The site on this Bradyrhizobium sensor histidine kinase asks a binder to do two kinds of chemistry at once. Its mostly helical surface mixes greasy side chains with acids, amides and an arginine. A binder has to cover the nonpolar parts without leaving the polar groups buried and short of partners.

Target sequence: MSDDVGTVALDQYLVELCREITAASSSADQAWTIAVDADPLVIRTDLAVPLGLIVNELVTNAIQHSQPSSRGGRVQIALKTAPDRFSISVSDEGNGTPLHADTQPSGIGARMIDAFARQIDATITNGRSSAGYSVRVTVPRCADRALRT

Starting binder, an 89-residue minibinder: MSELEEEIDPEMRRALKLLLRRPGMGPFFKLVLEYLIERYGKEGFTVSSEKPSEEEMIRVLAIFAKEFPIFAEVLEELLEEEEEKEEKQ

Predicted starting complex, target first:
Amino acid sequence: MSDDVGTVALDQYLVELCREITAASSSADQAWTIAVDADPLVIRTDLAVPLGLIVNELVTNAIQHSQPSSRGGRVQIALKTAPDRFSISVSDEGNGTPLHADTQPSGIGARMIDAFARQIDATITNGRSSAGYSVRVTVPRCADRALRT
Amino acid sequence: MSELEEEIDPEMRRALKLLLRRPGMGPFFKLVLEYLIERYGKEGFTVSSEKPSEEEMIRVLAIFAKEFPIFAEVLEELLEEEEEKEEKQ
């Protein structure tokens, strides 16, 4: 046992997640590239699990929104840290066309993402521009704080 | 017969099968497994080291659902979405 409290290297989790989704989403006719730019960060496992579901859904949605051509596309994940918070952003590099309302991926759903975000005191913000569509999850560092006695 | 199937609610099992069809569930399963091992020790969480079977993942995730109420709510949402699709077909 390496620690008294279970922890996860979130930056490495994001790399592993991206490798799995890239392999699952790519074919001979479609090449997906997912770039990860993550600051090193270790967080508690009980924070990492709900965050992992949120990020999984965000990345999957970005791939579905990034159907720009028959050759695939590019998604970027960034993990940035600050003394009082950290954030994960997921963005596409395509034309930023969102899925139509009647096209649904299987999965968690927007309401459940909001519920998980509230439970970990995270804020979710969205942005659309000519460069693409992005979603950012911001988590206060106090949500990761552990009590040791 | 299977003792494993008697221990898991049939609707829970169906929801977990739906969840596991999503891409990226391998890394997520590893997070859940690490969480449970830290809480309860490695004993009782024997899974194949390289590629756990669907049944192994279902059993571990069912335990996690009892520990994490929001995850149980996700499973209920998955079942509701599946039922709505079946009604529209």

The starting binder presents a loop at residues 22–24 and its second helix to target Y13, E20, V49, L53 and N56, while its fourth helix reaches target M112, F116 and Q119. All structures and binding effects here are computed with a model, and none is measured. Each variant mutates the binder and is compared with the working design, the best one so far.

## Variant 1: E34L/I70V/E73R

E34L/I70V/E73R gives a predicted gain. In the binder's second helix, E34 only grazes target V8 and T45, whereas leucine settles against T45, plausibly a better use of that threonine's methyl group. In the fourth helix, the smaller V70 keeps target F116 and trades Q119 for A115. Position 73 has no stable contact before or after. The credit can't be divided, and all three mutations enter the working design.

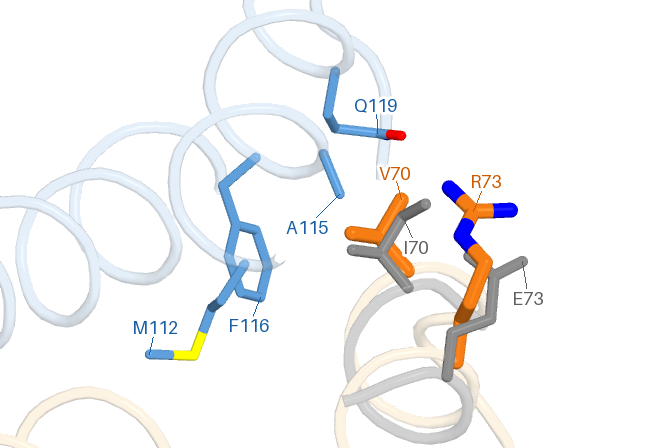
I70V and E73R with target M112, A115, F116 and Q119, showing old side chains in gray, new ones in orange and target residues in blue. Throughout, dashed lines are the polar contacts of just the one model drawn; a bond that most other predictions lack is treated as absent in the text.

## Variant 2: L31Y

L31Y is predicted to be harmful. From the second helix, leucine touches target V8, Y13, A48 and V49, but tyrosine keeps only V8 and Y13. A compact, branched side chain seems to fit this nonpolar patch better than a flat ring tipped with a hydroxyl. L31 stays.

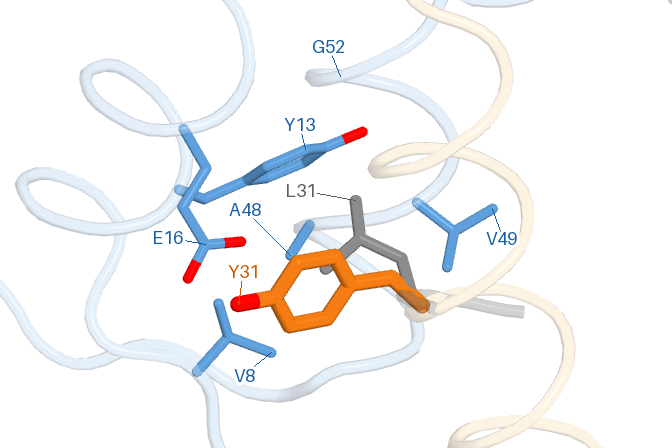
L31Y with target V8, Y13, E16, A48, V49 and G52.

## Variant 3: P27Q/V74Y

The pair P27Q/V74Y is predicted to be beneficial. Glutamine keeps proline's packing against target Y13, E16, L17 and E20, and adds hydrogen bonds to E20 from both its side chain and its backbone, where proline has no NH to offer. In the fourth helix, Y74 extends valine's contact with target M112 to I108.

Elsewhere, binder P23 picks up target A24, and binder E77 stops packing against target R111. Either mutation could drive the improvement, and both are carried forward.

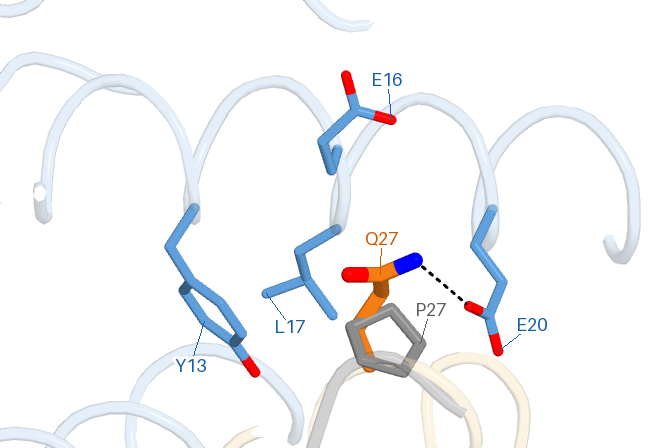
P27Q with target Y13, E16, L17 and E20.

## Variant 4: Q27M

Q27M is predicted to be neutral. Methionine covers the same target residues and keeps the backbone hydrogen bond to E20, giving up only the side-chain bond. That suggests glutamine's amide is dispensable when another long, flexible side chain takes its place. The working design keeps Q27.

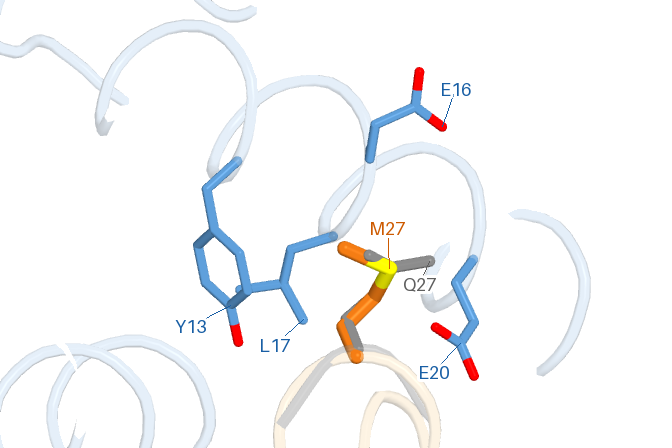
Q27M with target Y13, E16, L17 and E20.

## Variant 5: E38M/V70W

E38M/V70W brings no predicted change. M38, in the second helix, extends from target G6 to the neighboring D4 and V5. W70 leaves target A115 and spreads across V49, P50, L53, F116 and Q119, while binder Y74 also reaches F116.

However, binder G24 loses its backbone hydrogen bond to target N56, and binder Y35 loses target V49. The broader coverage buys nothing overall, and neither mutation is kept.

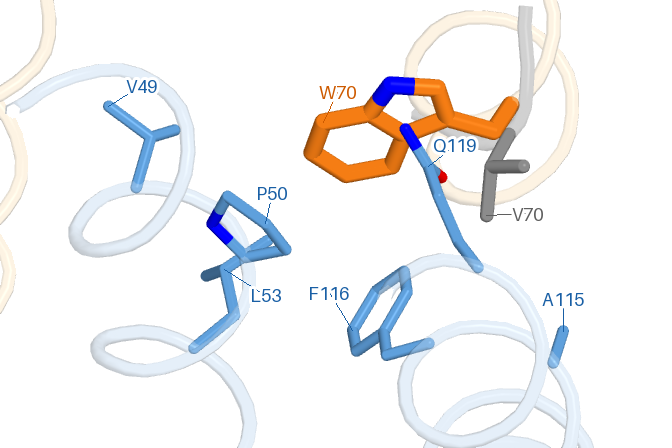
V70W with target V49, P50, L53, A115, F116 and Q119.

## Variant 6: G24L/Q27V/F28I

A large predicted loss follows G24L/Q27V/F28I. L24 adds packing against target L17, I21, N56 and V59, but its binder neighbors suffer: P23 loses target I21 and its hydrogen bond to N56, and M25 loses N56 too. V27 gives up target L17 and both bonds to E20, and I28 trades target V49 for G52.

A side chain in place of glycine may disturb the loop's fit, though this variant can't single out a cause. The working design stands.

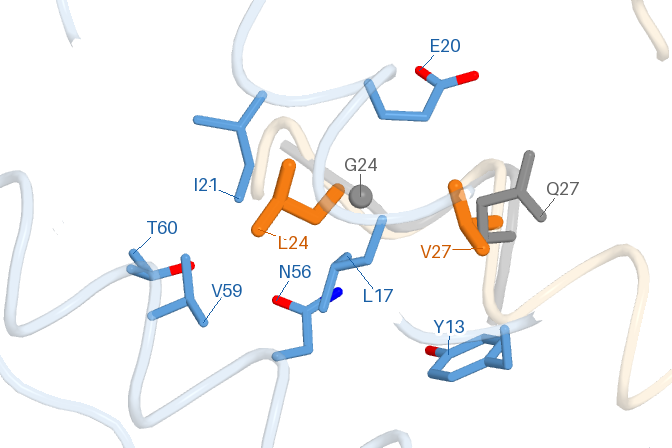
Q27V and G24L with target Y13, L17, E20, I21, N56, V59 and T60.

## Variant 7: Q27M/F64L/V70I

Together, Q27M/F64L/V70I are predicted to be harmless. M27 again loses just the side-chain bond to target E20. In the third helix, L64 touches target V49 as phenylalanine does, so that contact apparently needs no ring. I70 adds target Q119. With no net advantage, none is adopted.

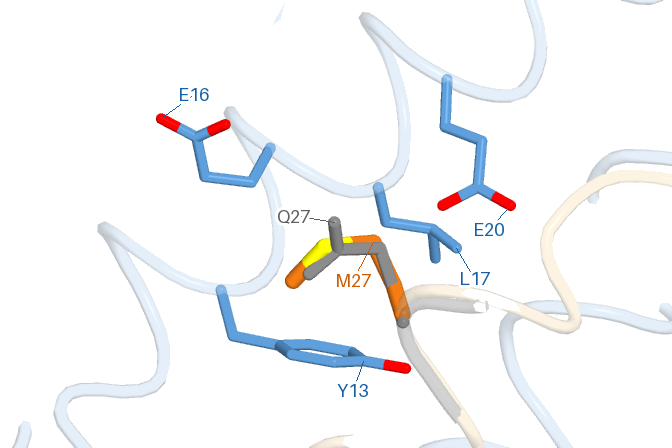
Q27M with target Y13, E16, L17 and E20.

## Variant 8: G26H/E38R/Y74F

G26H/E38R/Y74F leaves predicted binding about where it is. Binder position 26 bonds to target E20 through its backbone, which histidine can do as well as glycine. R38 reverses a charge and adds target V5 to G6. F74 keeps target I108 and M112, suggesting that the ring is enough for this packing. The variant is set aside.

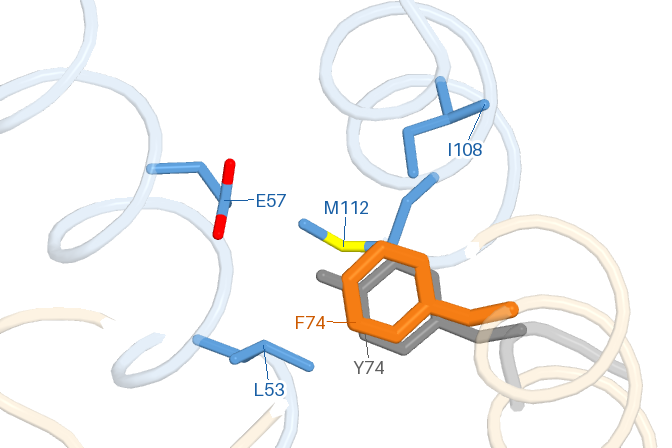
Y74F with target L53, E57, I108 and M112.

## Variant 9: V70I

On its own, V70I is predicted to be neutral. The extra carbon reaches target Q119 while the contacts with A115 and F116 remain. V70 stays, and since this mutation restores the starting residue, the first variant's gain probably owes more to its other mutations.

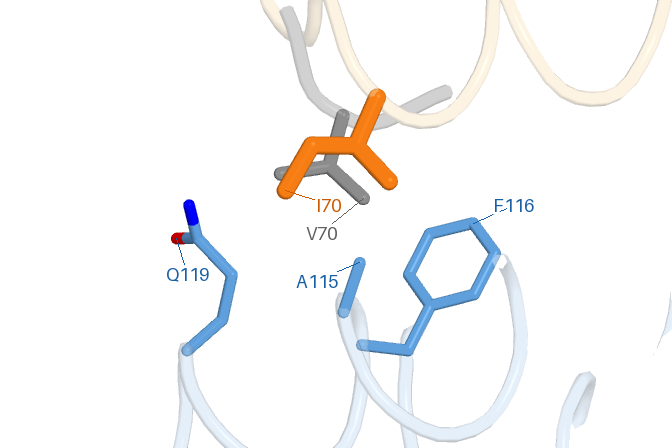
V70I with target A115, F116 and Q119.

## Variant 10: E81K

Reversing a charge with E81K has no real predicted effect. Both side chains lean on target I108 from the fourth helix, presumably through their methylene groups, which would make the charge at the tip unimportant. Binder V70 gains target Q119, and binder G24 loses its bond to target N56. E81 remains.

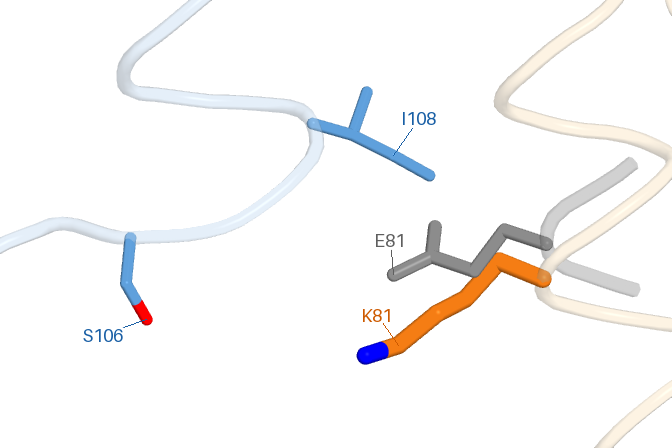
E81K with target S106 and I108.

## Variant 11: G26Y/F68P

G26Y/F68P comes out neutral in the prediction. Y26 preserves the backbone bond to target E20. In the loop before the binder's fourth helix, P68 abandons phenylalanine's packing against target Q119, and binder P23 also loses target I21 and A24. The ring at 68 seems to contribute little, but neither mutation is taken up.

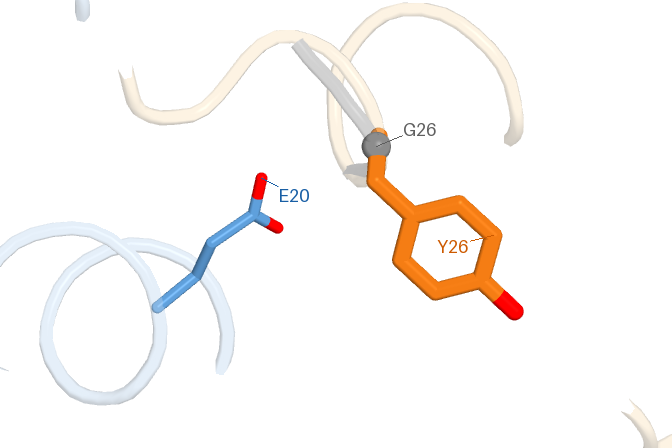
G26Y with target E20.

## Variant 12: F68D

F68D is predicted to be helpful. Where phenylalanine only rests against target Q119, aspartate forms a hydrogen bond with it. A carboxylate is a natural acceptor for glutamine's amide NH₂, and since proline brings no gain here, the polar partner probably matters more than removal of the ring. D68 joins the working design.

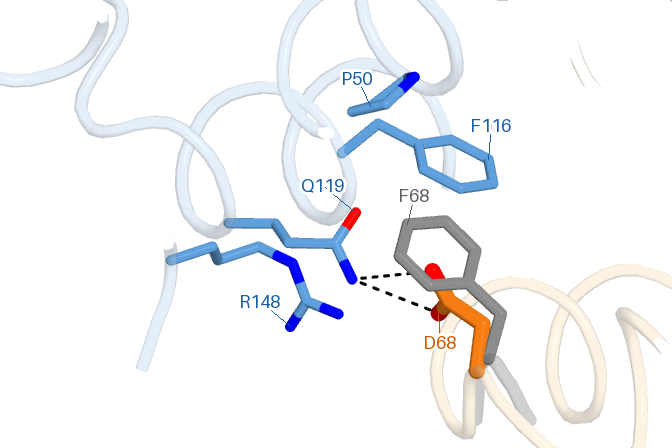
F68D with target P50, F116, Q119 and R148.

## Variant 13: F28I/L78Y

The prediction for F28I/L78Y is essentially unchanged. I28 keeps target L53 and swaps V49 for G52, while position 78 in the fourth helix only brushes target I108 either way. Binder G24 loses its bond to target N56, and binder M25 loses target L53.

Isoleucine looks like an adequate hydrophobe at 28, so it is unlikely to explain the loss in variant 6 by itself. Neither mutation is kept.

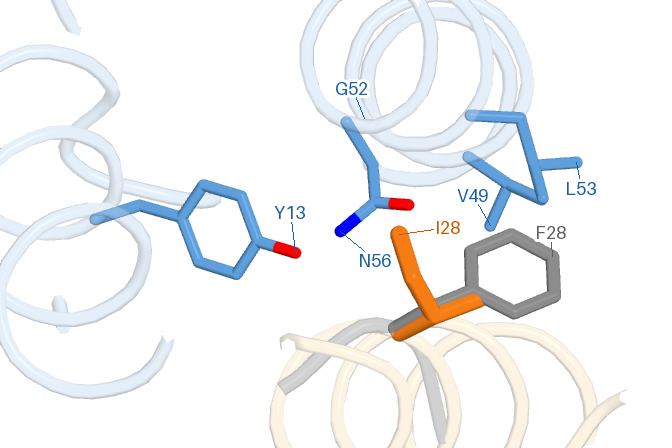
F28I with target Y13, V49, G52, L53 and N56.

## Variant 14: F28P/L31W/L34V

F28P/L31W/L34V is predicted to be strongly deleterious. P28 leaves target V49 and L53 for Y13. W31 retains leucine's partners, V34 adds target V5 to T45, and binder V32 gains target V49. Nearby, binder G24 and G26 lose their backbone bonds to target N56 and E20, and binder Q27 loses target E16.

Proline may both vacate the nonpolar patch and distort the second helix, although the bulky tryptophan could share the blame. All three are dropped.

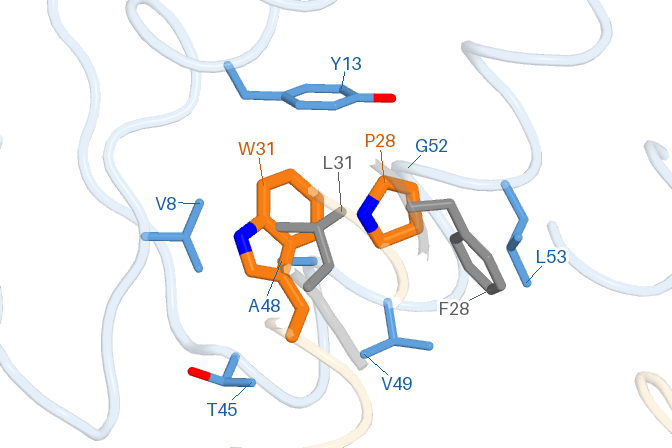
L31W and F28P with target V8, Y13, T45, A48, V49, G52 and L53.

## Variant 15: R22L/F28S/R39K

R22L/F28S/R39K produces a large predicted loss. Leucine can't replace the salt bridge from binder R22 to target E57 and finds no lasting contact. The small, polar S28 only skims target Y13 and L53, in place of phenylalanine's packing on V49 and L53. Position 39 has no stable contact in either form.

The lost charge pair and the lost hydrophobe are both plausible causes. The working design is unchanged.

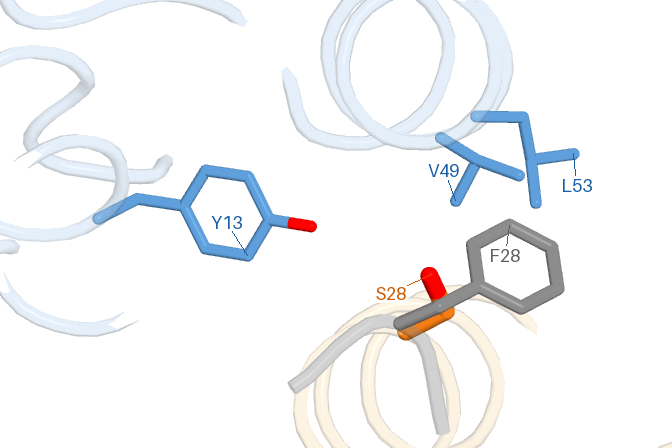
F28S with target Y13, V49 and L53.

## Variant 16: Q27T/V70F/F71V

Q27T/V70F/F71V is predicted to be harmful. T27 still hydrogen-bonds to target E20 but no longer packs against it, and F70 has the same partners as valine. In the fourth helix, V71 keeps target F116 but falls short of L53.

Binder M25 also loses target L53, and binder D68 and G24 lose their bonds to target Q119 and N56. New contacts from binder F28 to target G52 and binder K30 to target E16, the latter a salt bridge, apparently don't compensate. Thinner cover over L53 may contribute, and the variant is discarded.

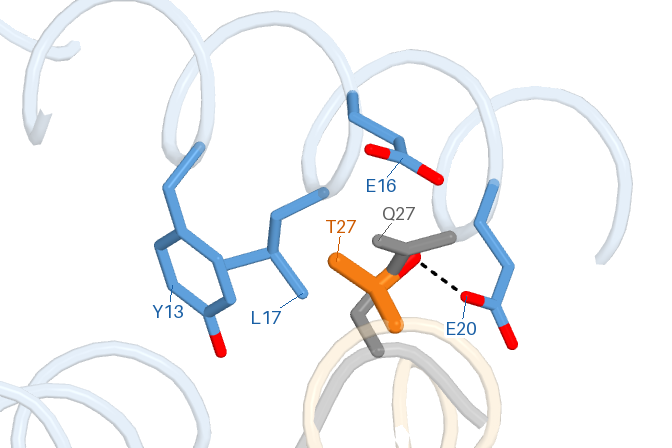
Q27T with target Y13, E16, L17 and E20.

## Variant 17: F28I/Y35M

F28I/Y35M is predicted to be harmless. I28 again shifts from target V49 to G52. Further along the helix, M35 keeps target T45 and D46 but releases V49, which binder V32 now touches, perhaps filling in.

Binder P23 gains target T60 and binder Q27 a backbone bond to target Y13, while binder G24, M25 and F71 lose their links to target N56, L53 and F116, respectively. The working design stays as it is.

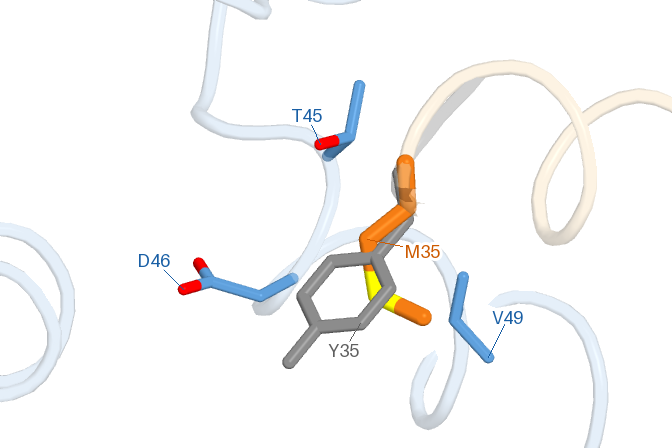
Y35M with target T45, D46 and V49.

## Variant 18: Q27Y/Y35T/E38Y

With Q27Y/Y35T/E38Y, the result is a predicted loss. Y27 gives up target L17 and the hydrogen bond to E20. T35 forms hydrogen bonds to target T45 but leaves V49, which binder V32 picks up, and Y38 adds target V5. Binder G24 and G26 lose their backbone bonds to target N56 and E20, and binder F71 loses target F116.

A rigid ring at 27 may fit less well than a flexible chain, but it isn't tested alone. None of these is retained.

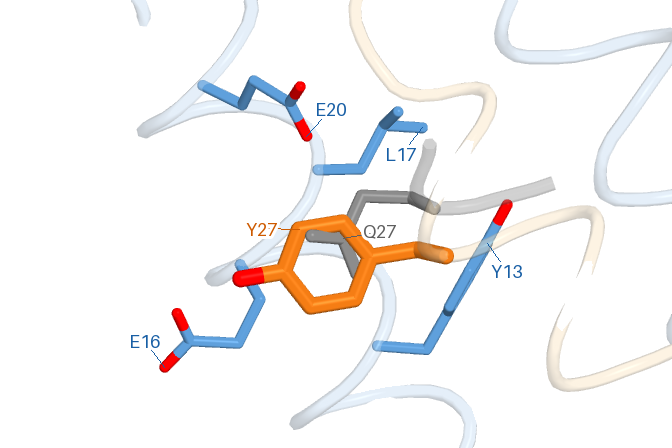
Q27Y with target Y13, E16, L17 and E20.

## Variant 19: L78Y

L78Y alone is predicted to be neutral. Leucine has only a glancing contact with target I108, and tyrosine has no stable one, so the position seems peripheral. Binder G24 loses its bond to target N56, as in several other neutral variants. L78 stays.

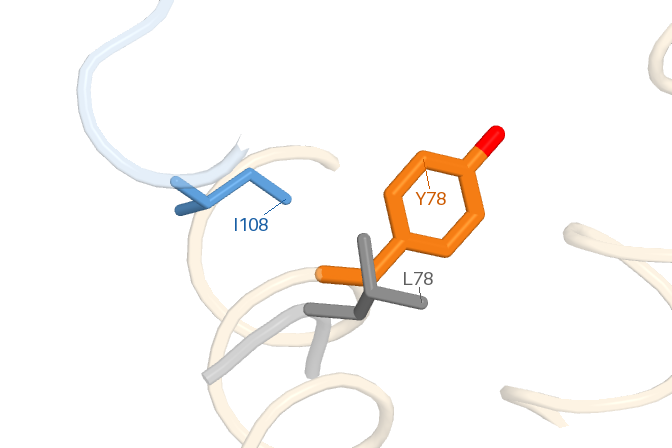
L78Y with target I108.

## What this target wants

The best design is variant 12, which carries P27Q/E34L/F68D/I70V/E73R/V74Y. It shows a large predicted gain over the start, and its interface is modelled with confidence.

Final binder: MSELEEEIDPEMRRALKLLLRRPGMGQFFKLVLLYLIERYGKEGFTVSSEKPSEEEMIRVLAIFAKEDPVFARYLEELLEEEEEKEEKQ

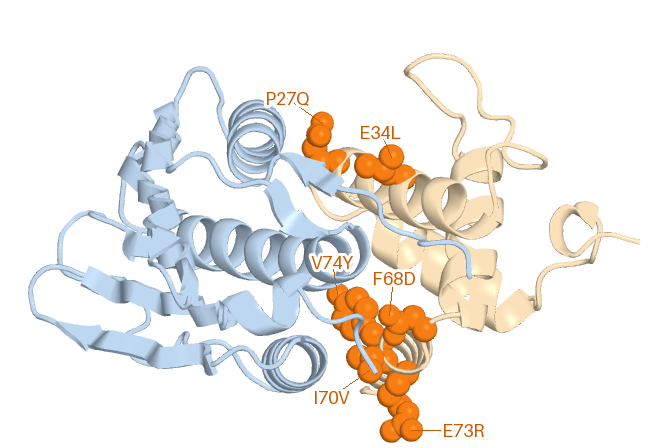
The whole final complex, with the target in pale blue, the binder in pale orange and side chains that differ from the start as orange spheres.

The predictions favor a nonpolar center over target V49 and L53. Binder L31 does better than tyrosine, and position 28 appears to need a substantial hydrophobe, either phenylalanine or isoleucine. Binder F71 links target L53 and F116, with L34 against target T45 and a ring at 74 against target M112. In the final model, Y74 also reaches target L53 and hydrogen-bonds to E57.

Around that center, they favor matched polar partners. The clearest case is binder D68 with target Q119. The design also keeps salt bridges from binder R22 to target E57 and binder E77 to target R111, and backbone bonds from binder residues 23, 24 and 26 to target N56 or E20. Position 27 does well with a long, flexible glutamine or methionine.

Binder positions 26, 38, 70, 78 and 81 accept substitutions in variants with no predicted benefit. The changes to be wary of, beyond L31Y, come from losing combinations and are individually less certain: proline or serine at 28, a β-branched or aromatic residue at 27, a bulky replacement for G24, a smaller residue at 71, and removal of R22's charge.